Researcher: The target is a bacterial hydrogenase: MPEVELEPEERNKVDKIISRYDGDREILIPILQDITTEFNWLPPGTLARVSETKQIPIEHILRIATFYKAFSLKPRGKHIITVCVGTACHVKGAQRILDRLERELGIQTGETTPDMRFTLEAVRCLGCCGLAPVVTVGEELFGQMNPAKAAAMIDRYQE

The starting minibinder is: LSYKELEKLWDKVVEAIKKGSSSDRERFRNFKAELESILREMGGERAERYLRRLRSVKSIEELFLLINWIMWNYYREERRRRKKQ

Computed backbone of the complex, before any changes:
Amino acid sequence: MPEVELEPEERNKVDKIISRYDGDREILIPILQDITTEFNWLPPGTLARVSETKQIPIEHILRIATFYKAFSLKPRGKHIITVCVGTACHVKGAQRILDRLERELGIQTGETTPDMRFTLEAVRCLGCCGLAPVVTVGEELFGQMNPAKAAAMIDRYQE
Amino acid sequence: LSYKELEKLWDKVVEAIKKGSSSDRERFRNFKAELESILREMGGERAERYLRRLRSVKSIEELFLLINWIMWNYYREERRRRKKQ
């Protein structure tokens, strides 16, 4: 196993998460969920620590982490931009919004800006069809979006 | 340029893990050689440290962890450069 470095604070956070769970087999998914909540993704050092502490083969951890789309194995940006591309949003031009955001951010959907400020995602349904087209940034929801509004929206999150 | 090559390799390795091909010795050797080539092209003291760590990598999963660590360090460095400007 290559050396994977966690800062002392990060290691303490991971150890606290791991300590919440007793037992062998059904604890891995909850642990990975808690790591994602704490770190916004699955840093390689946290996976190595789980493997060592719970004696779970790293191969098994990676199979689970790659199987569930909720887990990110890449660093994620400070602000998660999510564009709804479900049927109602698609009809009302969600793809044009997504295309504009890709150009403004210089990334493709599913990627994170190099400065780690934004991650751009697309999902099929946010459950807000009456507001279509819908974009969220973190927990903030923006309805009736268009490409110009999406470009202006980014300016609110420059920090 | 080297970062985009790393990202492409990352995608290939993740797909191999998803498909359960992680025990394929030929794929492992090919991925390891590809990472070595990328690191030699980067050059420098950091690339030499990564090359030394690469020698001890024994599996596709370990290779993935190293690739991810290298990419994460690149993101950290790029962010620092942009703040200085």

Modeller: All structures and binding outcomes here are computed predictions, untested by experiment.

Researcher: What does proline in place of the binder's Glu7 do?

Modeller: Glu7, in helix 1, sits near the like-charged target Glu111. Predicted binding is about unchanged. Proline makes no lasting contact, so that repulsion probably costs little.

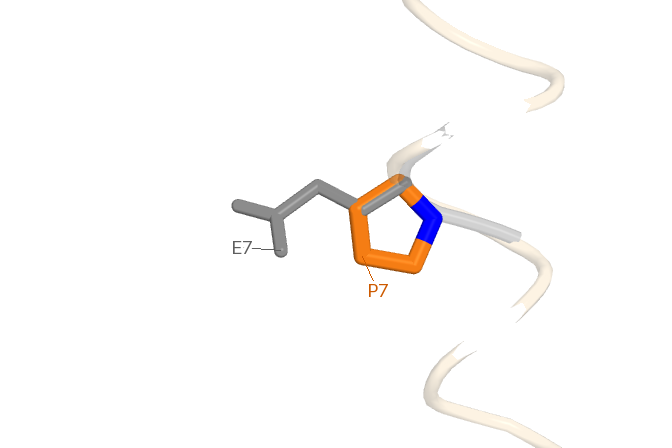
Proline in place of Glu7, old side chain gray and new orange, with no target residue (otherwise blue) near enough to draw. Each close-up shows one of several predicted models, with close polar atoms joined by dashes; the text counts only contacts that most of the models share.

Researcher: And tyrosine in place of Phe64, alanine in place of Leu65 and lysine in place of Tyr75?

Modeller: These helix 4 residues cover target Leu62 and Leu73, Pro44 and Ile58, and Met116, respectively. The predicted loss is large. No reliable pose emerges, perhaps because hydrophobic packing is disrupted.

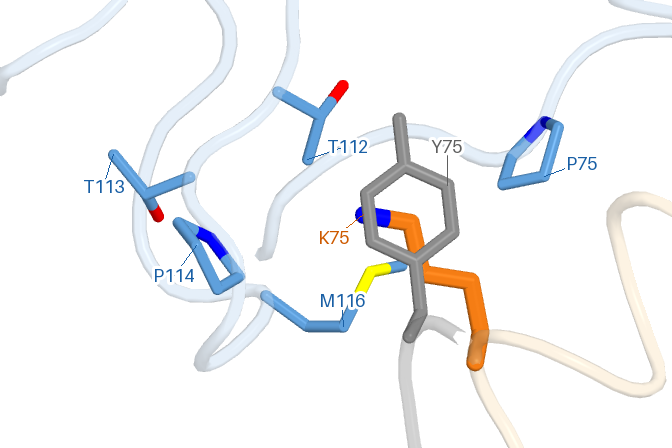
Lysine in place of Tyr75, with target Pro75 and Met116.

Researcher: What about tyrosine in place of Glu7?

Modeller: This also removes the charge near target Glu111. The calculation is indifferent. The ring rests on target Lys74 and Glu111, apparently adding little.

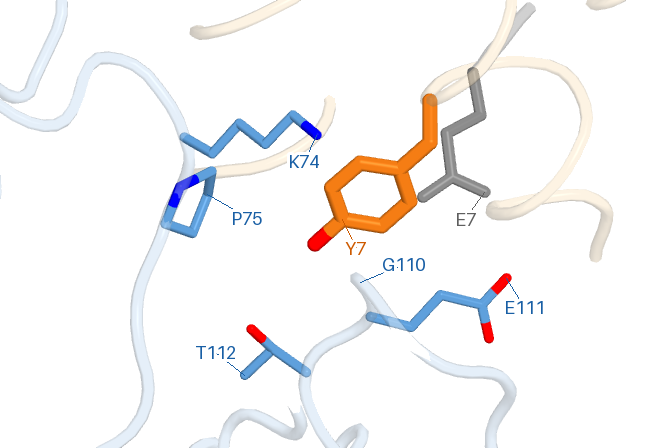
Tyrosine in place of Glu7, with target Lys74 and Glu111.

Researcher: Histidine in place of Arg82?

Modeller: Arg82, late in helix 4, grazes target Asp115. Predicted binding holds level. Histidine hydrogen-bonds to that residue's backbone, perhaps too peripherally to matter.

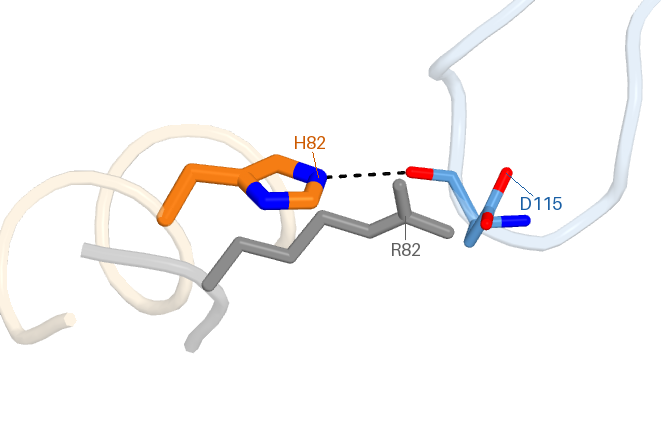
Histidine in place of Arg82, with target Asp115.

Researcher: Aspartate in place of Glu62, alanine in place of Tyr75 and tyrosine in place of Arg79?

Modeller: Glu62 holds target Met1 and Pro2, Tyr75 covers target Met116, and Arg79 brushes target Pro114. The round is a predicted draw. Aspartate and alanine retain packing, while Tyr79 reaches target Met116 and the Arg76 backbone, possibly offsetting a lost hydrogen bond to Met1.

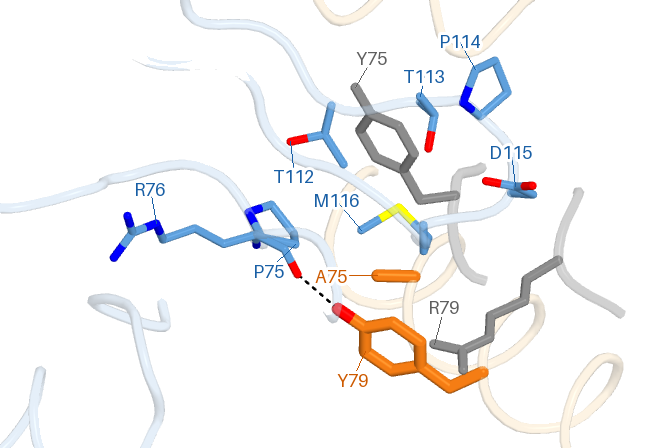
Alanine in place of Tyr75 and tyrosine in place of Arg79, with target Arg76 and Met116.

Researcher: Isoleucine in place of Leu65?

Modeller: Leu65 lies against target Pro44 and Ile58. The prediction hardly moves. Isoleucine keeps both and adds target Pro2, suggesting either aliphatic shape fits.

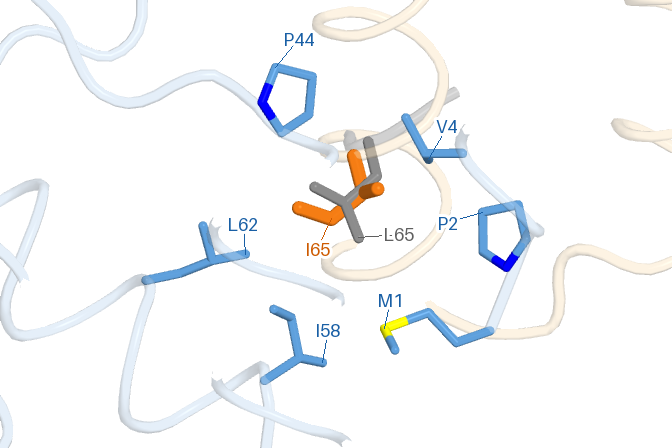
Isoleucine in place of Leu65, with target Pro2, Pro44 and Ile58.

Researcher: Tyrosine in place of Val14, histidine in place of Ser23 and tyrosine in place of Trp69?

Modeller: Val14 skims target Thr66, loop residue Ser23 has no partner, and Trp69 leans on target Glu5. This design is predicted to bind better, replacing the start as the incumbent. Tyr14 covers target Thr66 and Leu73; Tyr69 meets target Val4 and hydrogen-bonds to Glu5; His23 stays free. Either tyrosine could be responsible.

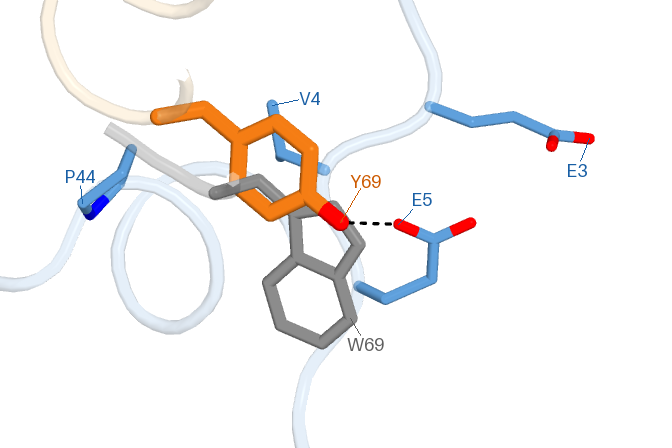
Tyrosine in place of Trp69, with target Val4 and Glu5.

Researcher: Tyrosine in place of Arg53, leucine in place of Phe64 and alanine in place of Lys83?

Modeller: Arg53, in helix 3, salt-bridges target Glu5 and bonds to the Glu3 backbone. Phe64 covers target Leu62 and Leu73; Lys83 is free. Predicted binding is weaker. The pose shifts, with Tyr53 on target Pro2 and Leu64 scarcely reaching target Leu73. Lost charge pairing and thinner packing may both contribute.

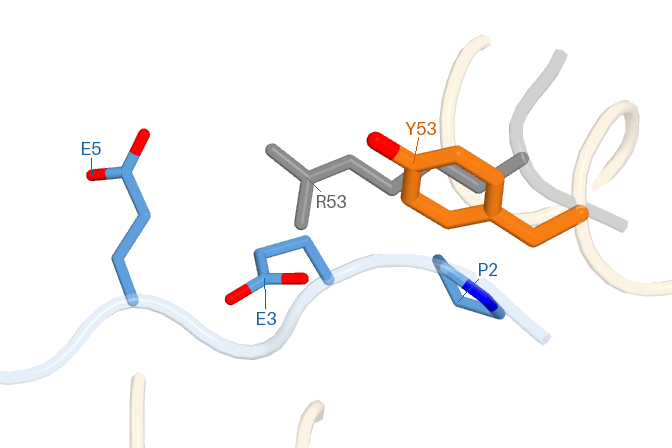
Tyrosine in place of Arg53, with target Pro2, Glu3 and Glu5.

Researcher: Aspartate in place of Glu62, alanine in place of Arg76 and lysine in place of Arg82?

Modeller: Glu62 holds the target's first two residues, Arg76 pairs with target Glu7, and Arg82 is now unengaged. The calculation strongly disfavors this round. No dependable pose remains. Since Asp62 is tolerated earlier, suspicion falls on losing the binder's Arg76.

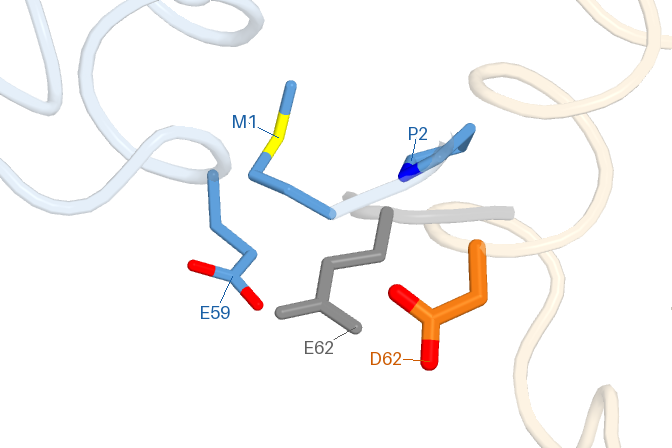
Aspartate in place of Glu62, with target Met1 and Pro2.

Researcher: Isoleucine in place of Tyr69?

Modeller: Tyr69 engages target Val4 and Glu5. The swap brings a predicted loss. Isoleucine touches target Glu3, Val4 and Pro44 but leaves Glu5, which an aromatic ring seems better able to reach.

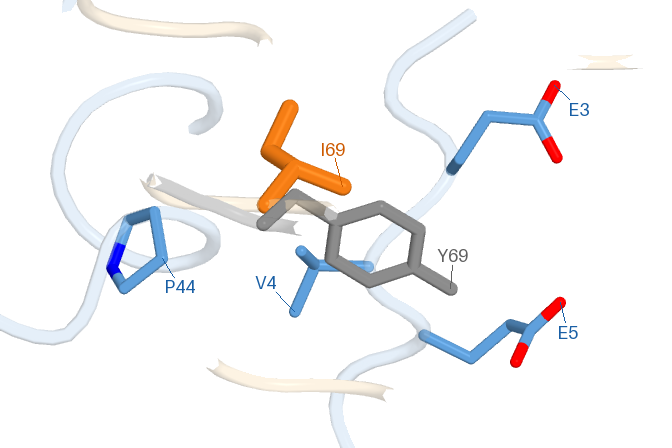
Isoleucine in place of Tyr69, with target Val4, Glu5 and Pro44.

Researcher: Lysine in place of Trp10, phenylalanine in place of Tyr14 and phenylalanine in place of Tyr75?

Modeller: The originals touch target Leu73 and Lys74, Thr66 and Leu73, and Thr112, respectively. This variant is predicted to bind worse. Phe75 spreads across more target surface, but Lys10 and Phe14 both lose target Leu73, and uncovering that leucine is a plausible cause.

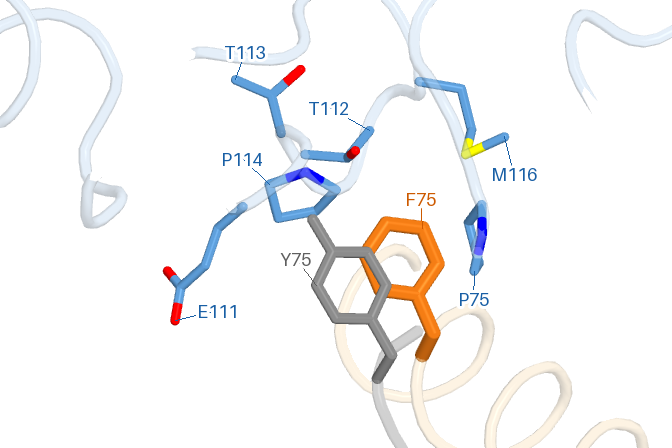
Phenylalanine in place of Tyr75, with target Pro75, Thr112 and Met116.

Researcher: Methionine in place of Tyr75?

Modeller: Tyr75 rests on target Thr112. Predicted binding stays much the same. Methionine settles against target Pro75 and Met116, so a ring seems unnecessary.

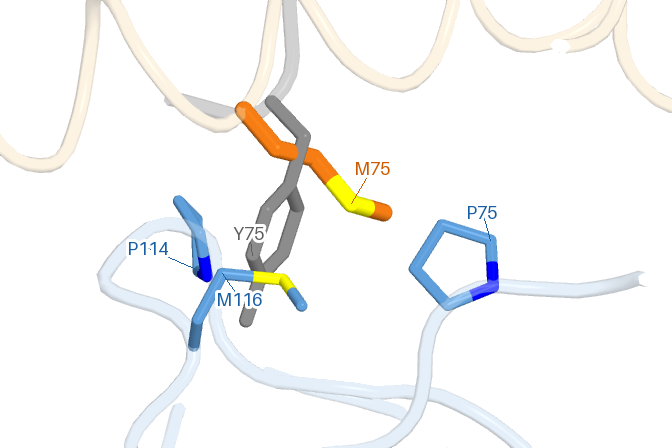
Methionine in place of Tyr75, with target Pro75 and Met116.

Researcher: Glycine in place of Lys18, tryptophan in place of Tyr69 and lysine in place of Tyr75?

Modeller: Lys18 grazes target Thr66, Tyr69 engages target Val4 and Glu5, and Tyr75 meets target Thr112. Predicted binding is far weaker, with no trustworthy pose. Both designs carrying Lys75 collapse, suggesting charge suits that spot poorly, though glycine could also loosen helix 1.

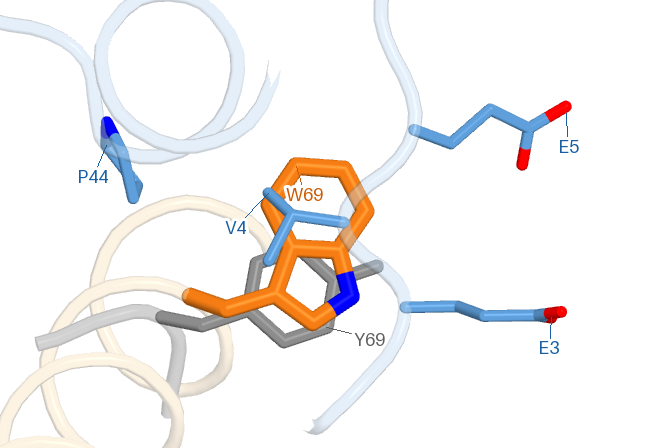
Tryptophan in place of Tyr69, with target Val4 and Glu5.

Researcher: Glutamate in place of Trp72?

Modeller: Trp72, in helix 4, lies on target Trp41 and Pro75. The swap is a predicted gain and joins the incumbent. Glutamate keeps Trp41 but approaches the like-charged target Glu10. Binder Glu78 and Arg79 pick up target Pro114 and Asp115, yet the contacts don't clearly explain the gain.

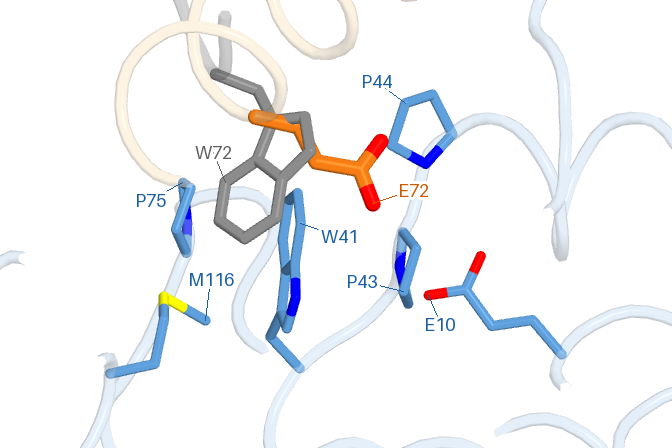
Glutamate in place of Trp72, with target Glu10 and Trp41.

Researcher: Lysine in place of His23, phenylalanine in place of Tyr75 and aspartate in place of Glu78?

Modeller: His23 is free, Tyr75 now covers target Pro75, Thr112 and Met116, and Glu78 touches target Pro114. The calculation has no real preference. Phe75 moves onto target Pro114 and Asp115, perhaps compensating as the shorter Asp78 disengages.

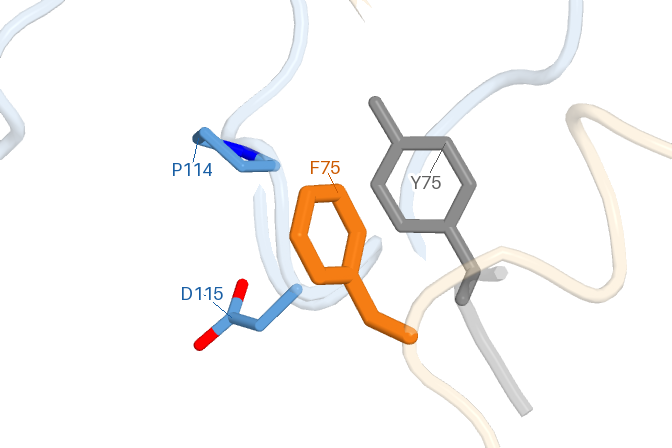
Phenylalanine in place of Tyr75, with target Pro114 and Asp115.

Researcher: Valine in place of Arg53, tyrosine in place of Glu62 and serine in place of Arg76?

Modeller: The arginines pair with target Glu5 and, now, Glu10; Glu62 bonds to the target's Met1 backbone. A large predicted loss follows. Tyr62 lies against target Met1, Pro2 and Ile58 without that bond, Val53 only brushes target Glu3, and Ser76 has no partner. Losing both salt bridges probably hurts.

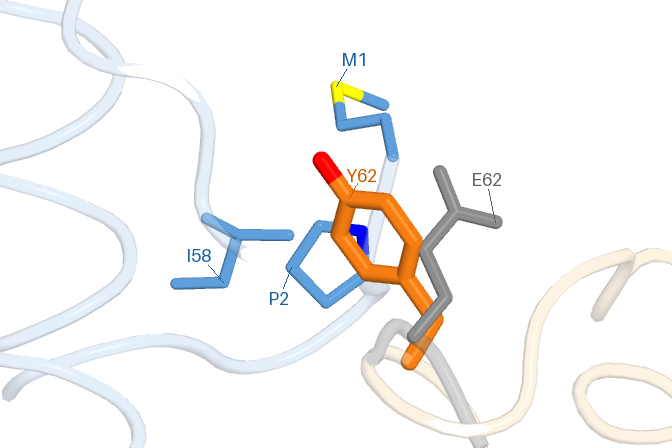
Tyrosine in place of Glu62, with target Met1, Pro2 and Ile58.

Researcher: Tyrosine in place of Glu61, tryptophan in place of Tyr69 and threonine in place of Tyr75?

Modeller: Glu61 abuts target Glu59 and Leu62, Tyr69 bonds to target Glu5, and Tyr75 covers target Pro75, Thr112 and Met116. Predicted binding roughly matches the incumbent's. Tyr61 removes a repulsion and hydrogen-bonds to target Arg63, possibly balancing the lost Glu5 bond and Thr112 contact.

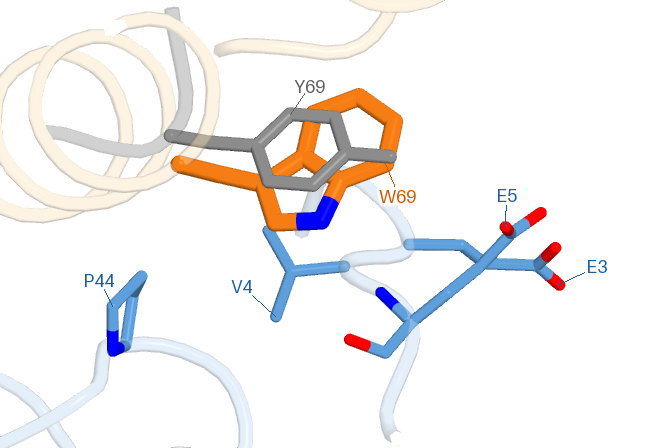
Tryptophan in place of Tyr69, with target Val4, Glu5 and Pro44.

Researcher: Phenylalanine in place of Ser22, methionine in place of Tyr75 and lysine in place of Arg76?

Modeller: Loop residue Ser22 is free, Tyr75 covers that same patch, and Arg76 pairs with target Glu10. The calculation favors this design, the new incumbent. Met75 keeps target Pro75 and Met116, Lys76 keeps the salt bridge, and Phe22 stays unengaged. Binder Tyr3 gains target Met116, and binder Lys4 gains target Gly106 and Pro114. Closer seating of helix 1 may help, but no single swap can be credited.

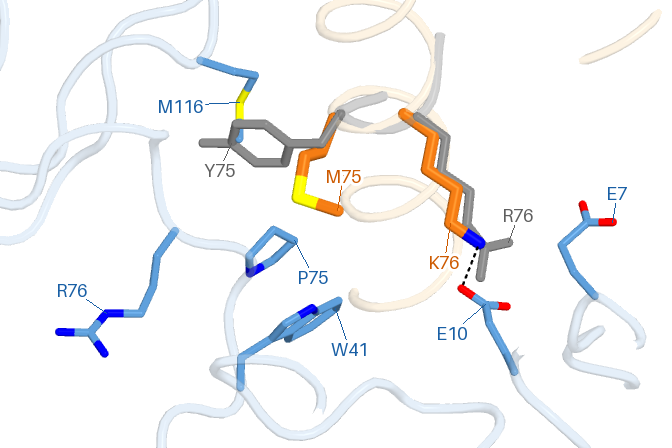
Methionine in place of Tyr75 and lysine in place of Arg76, with target Glu10, Pro75 and Met116.

Researcher: Which design is best overall?

Modeller: That one, predicted to bind far better than the start. It carries Tyr14, Phe22, His23, Tyr69, Glu72, Met75 and Lys76: LSYKELEKLWDKVYEAIKKGSFHDRERFRNFKAELESILREMGGERAERYLRRLRSVKSIEELFLLINYIMENYMKEERRRRKKQ

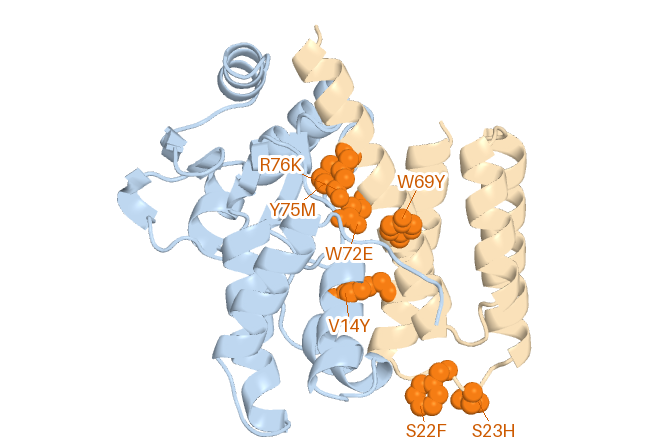
The final complex, target pale blue and binder pale orange, with side chains that differ from the start as orange spheres.

Researcher: What does this target want from a binder?

Modeller: The predictions favor a hydrophobic center flanked by salt bridges. Aromatic binder residues at 10, 14 and 64 cover target Leu73 and its surroundings, while leucine or isoleucine at 65 fits target Pro44 and Ile58. Binder position 69 does better with tyrosine than isoleucine, and 72 with glutamate than tryptophan. Arginine at binder 53 and either arginine or lysine at 76 complement target Glu5 and Glu10. Binder position 75 accepts varied uncharged side chains near target Met116.

The calculation disfavors lysine at binder 10 or 75, shrinking the central hydrophobic residues, and removing the positive charges at 53 or 76, though these warnings are inferred from combined swaps.